A tryptophan on a beta strand is the bulkiest residue at this site on a DUF3630 domain-containing protein from Gammaproteobacteria. The binder is an antibody Fv, and all its structures and binding effects here come from computation, not experiment.

Target: MAEKALFHQVHMKNGHKSWWDVVPAQSAKHAAACFQNNDIAVINVDCLGWCLVELAWDGNNVVFRANTDVCDCYFEPGVLGYDFLMNYFQVAVGEIMESVRESYDY

Starting design: VH: QVQLVQSGAEVKKTGSSVKVSCKASGYNFNFLLIHWVRQAPGQALEWMGHFFIGLEIKKYNDKFKGRVTLTVDRSMSTAYMELSSLRSEDTAMYYCKTLVNLSSYWGQGTMVTVSS VL: DIVMTQSPDSLAVSLGERATINCKSSQSHLSERFSRLFLTWYQQKPGQPPKLLIYWASNRASGVPDRFSGSGSGTDFTLTISSLQAEDVAVYYCQNFQNSKLTFGQGTKVEIK

Heavy and light chain residues carry the prefixes H: and L:, and target residues have none. Numbering is sequential along each chain, not an antibody scheme. The starting design has no reliably modelled pose, and each mutant is made from and compared with the best design so far.

Valine in place of H:Asn28, in CDR-H1, is predicted to improve binding. The antibody now takes a defined position, with the valine against Cys34 on a target helix. A small nonpolar side chain probably suits that cysteine better than an amide does. The valine is kept.

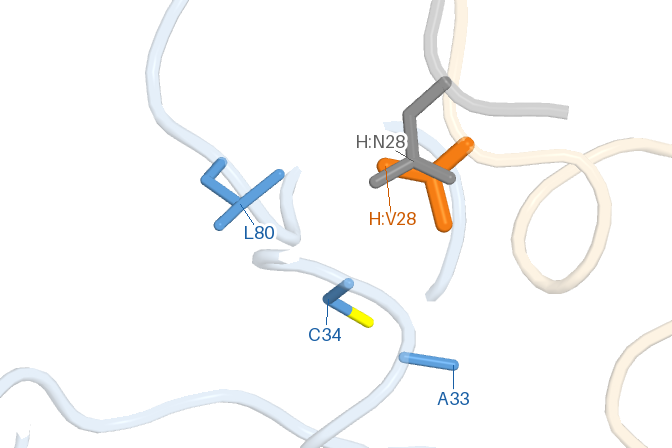
Valine in place of H:Asn28 near Ala33, Cys34 and Leu80, with the old side chain gray, the new one orange and target residues blue. In every panel, a dashed line is a polar contact in that particular model; a bond that most other predictions lack is treated as absent in the text.

With tyrosine in place of H:Phe31 and aspartate in place of H:Glu56 (CDR-H2), predicted affinity is about unchanged. The tyrosine preserves the ring's packing on Cys34, Leu80, Gly81 and Phe84 and adds a hydrogen bond to the Pro24 backbone. The shorter aspartate loses a faint touch on Gln26. Neither change is adopted.

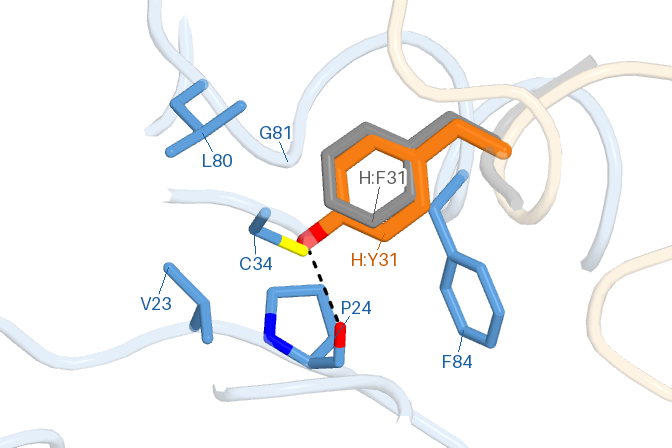
Tyrosine in place of H:Phe31, beside Pro24, Cys34, Leu80 and Phe84.

For methionine in place of H:Phe52 (CDR-H2) with histidine in place of H:Leu99 (CDR-H3), the predicted effect is strongly negative. No dependable pose remains. The phenylalanine lay against helical Phe84, Asn87, Tyr88 and Val91, which a flexible chain may cover less well, while the leucine only grazed Asp83. Either change could be responsible.

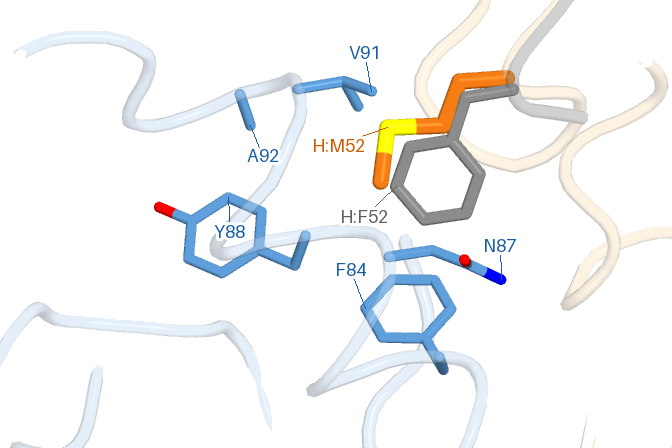
Methionine in place of H:Phe52, overlaid on the earlier pose near Phe84, Asn87, Tyr88 and Val91.

Glutamate in place of H:Leu55 (CDR-H2) and arginine in place of L:Ser31 (CDR-L1) are predicted to impair binding severely. The pose becomes uncertain. The serine had no lasting contact, but the leucine rested on Phe84 and Tyr88, plausibly poor neighbours for a carboxylate.

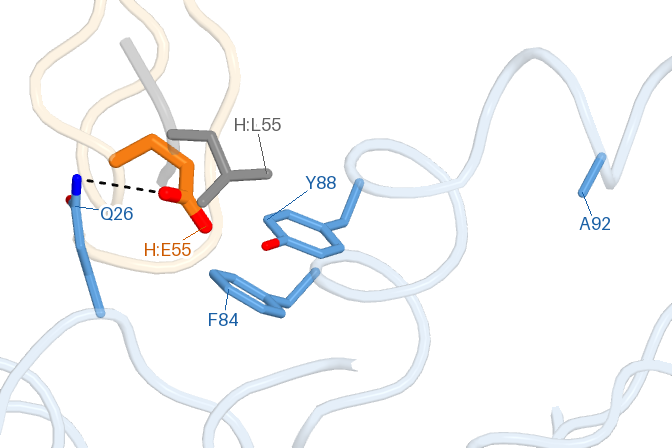
Glutamate in place of H:Leu55, with Gln26, Phe84 and Tyr88.

Predicted affinity decreases sharply with tyrosine in place of H:Phe52 and phenylalanine in place of L:Trp56 (CDR-L2). The model cannot place this mutant reliably. One change brings a hydroxyl to a largely nonpolar patch, and the other shrinks a ring that met Trp57, Asn61 and Val62, so even conservative changes can be costly together.

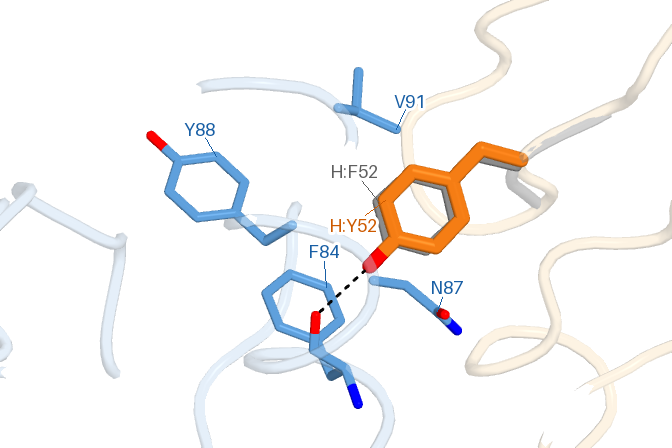
Tyrosine in place of H:Phe52, by Phe84, Asn87, Tyr88 and Val91.

Aspartate in place of H:Leu99, on its own, has a strongly negative predicted effect. The leucine's marginal contact with Asp83 hardly explains the loss of a defined pose. Repulsion between the acids or a disturbed CDR-H3 are possibilities.

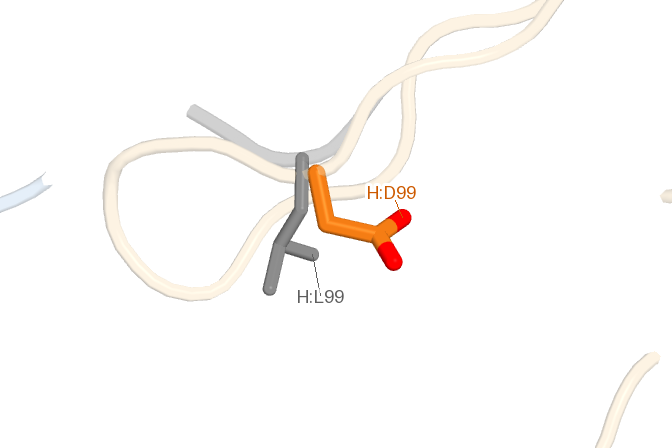
Aspartate in place of H:Leu99, overlaid on the earlier pose, with no target residue close enough to draw.

Tyrosine in place of H:Phe31, paired with arginine in place of H:Leu55, is predicted to impair binding greatly. Again the pose is unresolved. Since the tyrosine was tolerated earlier, suspicion falls on the arginine: charge of either sign may be a poor substitute for leucine beside Phe84 and Tyr88.

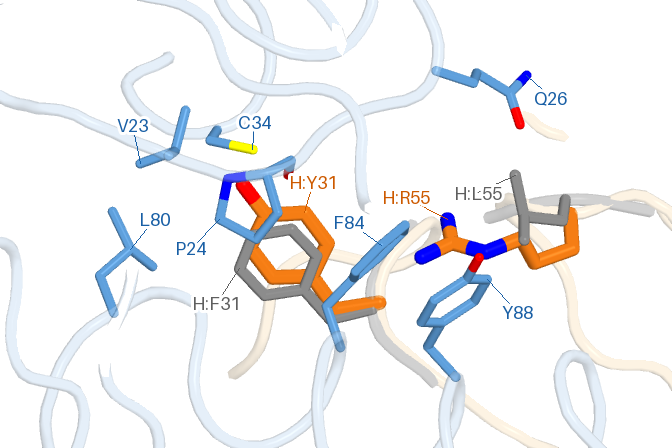
Tyrosine in place of H:Phe31 and arginine in place of H:Leu55, overlaid on the earlier pose near Pro24, Gln26, Phe84 and Tyr88.

With glutamate in place of H:Gly54 (CDR-H2) and leucine in place of L:Phe97 (CDR-L3), predicted affinity decreases steeply. No trustworthy pose emerges. The glycine skimmed Gln26 and Phe84, and the phenylalanine covered Gln90 and Val91. Crowding at the former or lost packing at the latter could be the cause.

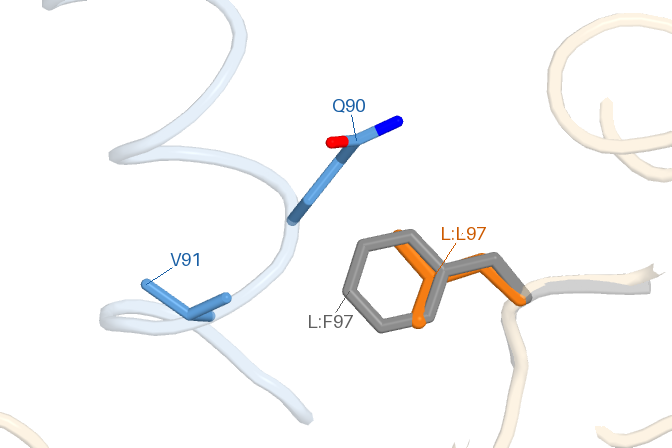
Leucine in place of L:Phe97, overlaid on the earlier pose beside Gln90 and Val91.

The predicted effect of tyrosine in place of L:Leu30 and phenylalanine in place of L:Arg33, both in CDR-L1, is positive. The tyrosine makes no steady contact, where leucine brushed Glu98. Position L:33 trades a salt bridge with Asp105 for packing on the strand residues Leu55 and Trp57, and L:Leu37 gains Met86. The added nonpolar contact may outweigh the lost ion pair. Both changes carry forward.

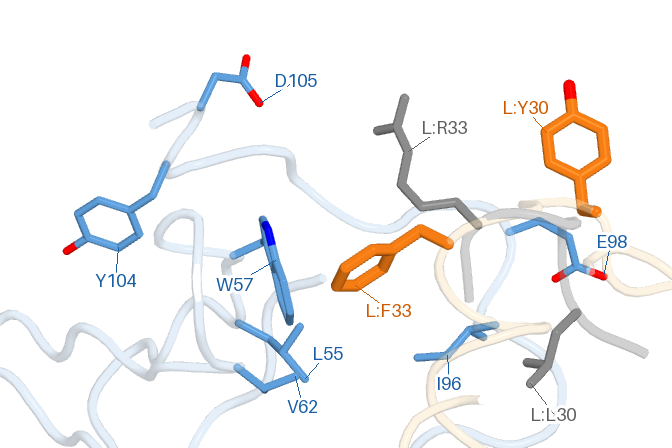
Phenylalanine in place of L:Arg33 and tyrosine in place of L:Leu30, with Leu55, Trp57, Glu98 and Asp105.

For isoleucine in place of H:Gly54 with phenylalanine in place of L:Asn99 (CDR-L3), the predicted effect is strongly negative. The isoleucine reaches His30 and Phe84, and the phenylalanine finds Met97 where asparagine skirted Gly94 and Glu95. However, the glycine's backbone hydrogen bond to Gln26 disappears, as does packing of H:Asn30 on His30 and L:Leu37 on Met86. New bulk seems to displace existing contacts.

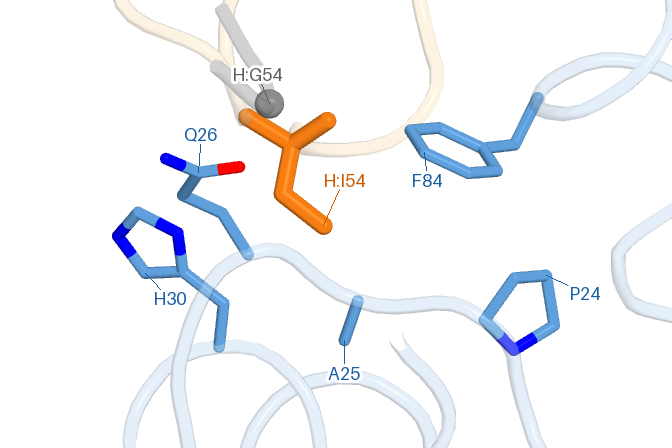
Isoleucine in place of H:Gly54, near Gln26, His30 and Phe84.

Predicted affinity increases with tyrosine in place of H:Phe31 and aspartate in place of L:Leu37 (CDR-L1). The tyrosine again bonds to the Pro24 backbone, while the aspartate gives up leucine's packing on Val62 and Met86. Elsewhere, H:Asn101 gains Gly78, H:Leu102 gains Asn61 and H:Arg74 gains His30, though H:Leu55, L:Phe33 and L:Phe34 lose some packing. The benefit may lie in this resettling rather than the hydroxyl alone. Both changes are retained.

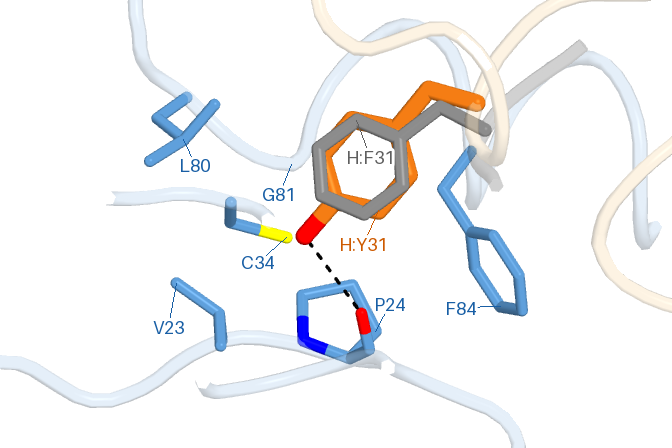
Tyrosine in place of H:Phe31, among Val23, Pro24, Cys34, Leu80 and Phe84.

Phenylalanine in place of H:Tyr27 (CDR-H1) and glutamate in place of L:Phe33 are predicted to impair binding badly. The antibody adopts a different pose. The tyrosine's hydrogen bond to Asp83 gives way to a light touch on Met1. The glutamate pairs with Arg101, apparently a poor exchange for the ring's packing on Met1, Glu3, Leu55 and Phe89.

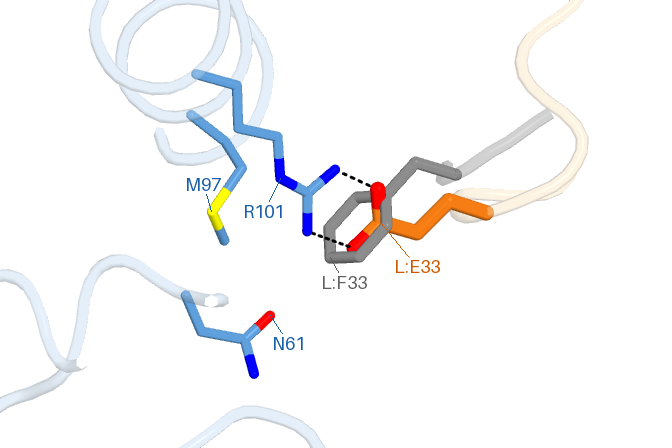
Glutamate in place of L:Phe33, with the old binder overlaid on the new pose near Asn61, Met97 and Arg101.

Aspartate in place of H:Gly54 and arginine in place of L:Ser100 (CDR-L3) are predicted to improve binding. The aspartate nestles against Ala25, Gln26, His30 and Phe84, hydrogen bonding to His30 and the Gln26 backbone, while H:Asn30 and H:Arg74 leave His30. The arginine turns serine's slight contacts into packing on Val91 and a salt bridge with Glu95. Each has suitable polar partners, so both may contribute, and both are kept.

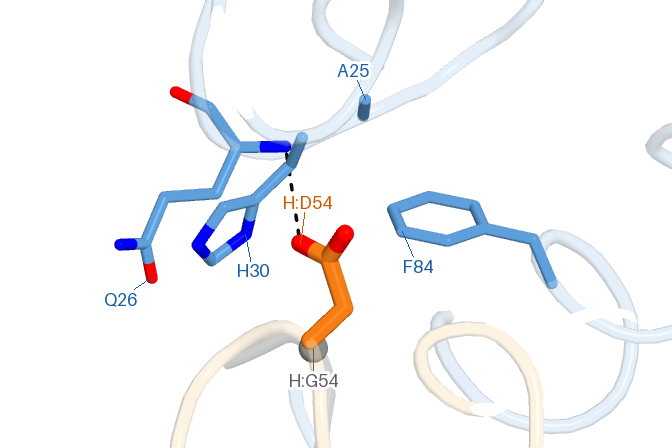
Aspartate in place of H:Gly54, with Ala25, Gln26, His30 and Phe84.

With isoleucine in place of H:Tyr31 and leucine in place of L:Phe33, predicted affinity decreases greatly. The pose is no longer well defined. Both changes remove broadly packed rings, and the first also forfeits the bond to Pro24, suggesting that hydrophobicity alone is insufficient for at least one position.

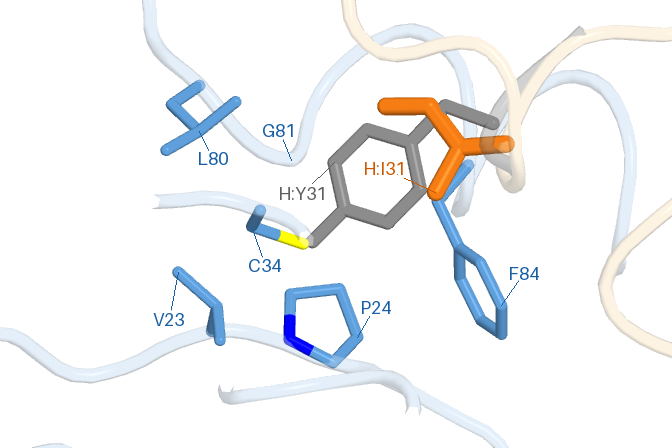
Isoleucine in place of H:Tyr31, overlaid on the earlier pose by Pro24, Cys34, Leu80 and Phe84.

The predicted effect of phenylalanine in place of H:Tyr27, made alone, is strongly negative. Without the hydroxyl, the residue loses Asp83 entirely. The pose shifts, pulling H:Tyr31 off Pro24 and L:Phe34 off Val62, so this hydrogen bond appears to help position both chains.

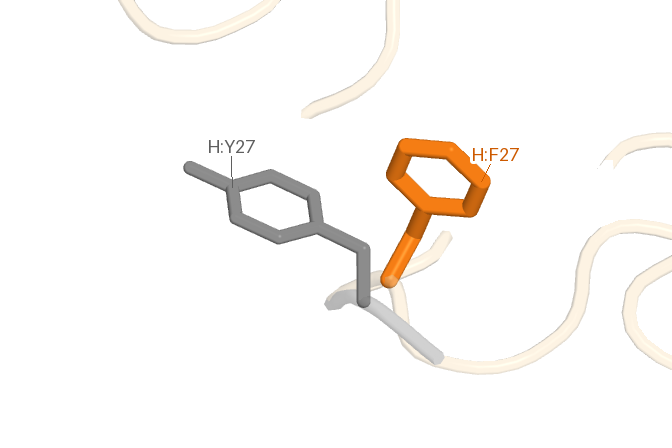
Phenylalanine in place of H:Tyr27, with the old binder overlaid on the new pose and no target residue close enough to draw.

Methionine in place of H:Leu33 (CDR-H1) and phenylalanine in place of H:Leu102 (CDR-H3) are predicted to impair binding heavily. The first leucine touched Asn87, and the second Asn61, Pro77 and Tyr82. Neither replacement holds a contact, and the pose moves, perhaps because these spaces fit leucine closely.

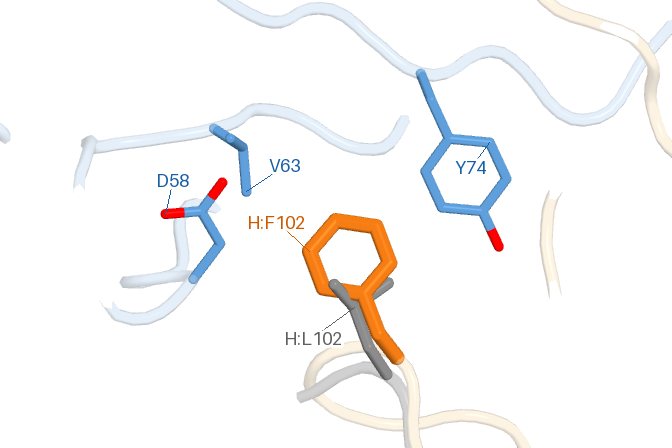
Phenylalanine in place of H:Leu102, with the old binder overlaid on the new pose near Asp58, Val63 and Tyr74.

The best design overall carries H:Val28, H:Tyr31, H:Asp54, L:Tyr30, L:Phe33, L:Asp37 and L:Arg100. Its interface is modelled with confidence, and it is predicted to bind far better than the start.

Final design: VH: QVQLVQSGAEVKKTGSSVKVSCKASGYVFNYLLIHWVRQAPGQALEWMGHFFIDLEIKKYNDKFKGRVTLTVDRSMSTAYMELSSLRSEDTAMYYCKTLVNLSSYWGQGTMVTVSS VL: DIVMTQSPDSLAVSLGERATINCKSSQSHYSEFFSRDFLTWYQQKPGQPPKLLIYWASNRASGVPDRFSGSGSGTDFTLTISSLQAEDVAVYYCQNFQNRKLTFGQGTKVEIK

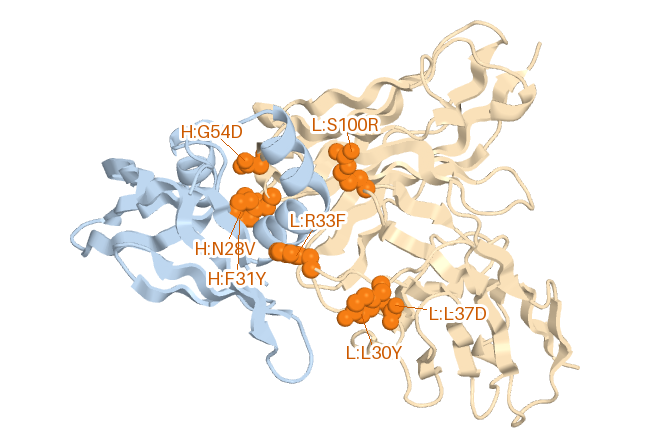
The whole final complex, with the target pale blue, the binder pale orange and side chains that differ from the start as orange spheres.

For this target, the predictions favor aromatic rings on its nonpolar patches: H:Tyr31 by Cys34 and Leu80, H:Phe52 on Phe84 and Tyr88, L:Phe33 and L:Phe34 on Leu55 and Phe89, L:Trp56 on Val62, and L:Phe97 on Val91. Smaller nonpolar side chains suit H:28, H:33, H:55 and H:102. Polar groups do best with a specific partner, as with H:Tyr27 at Asp83, H:Asp54 at Gln26 and His30, and L:Arg100 at Glu95.

The clearest things to avoid are removing the H:Tyr27 hydroxyl and putting aspartate at H:99. Paired changes also argue, less decisively, against charge at H:55, larger side chains than aspartate at H:54, and replacing the packed rings.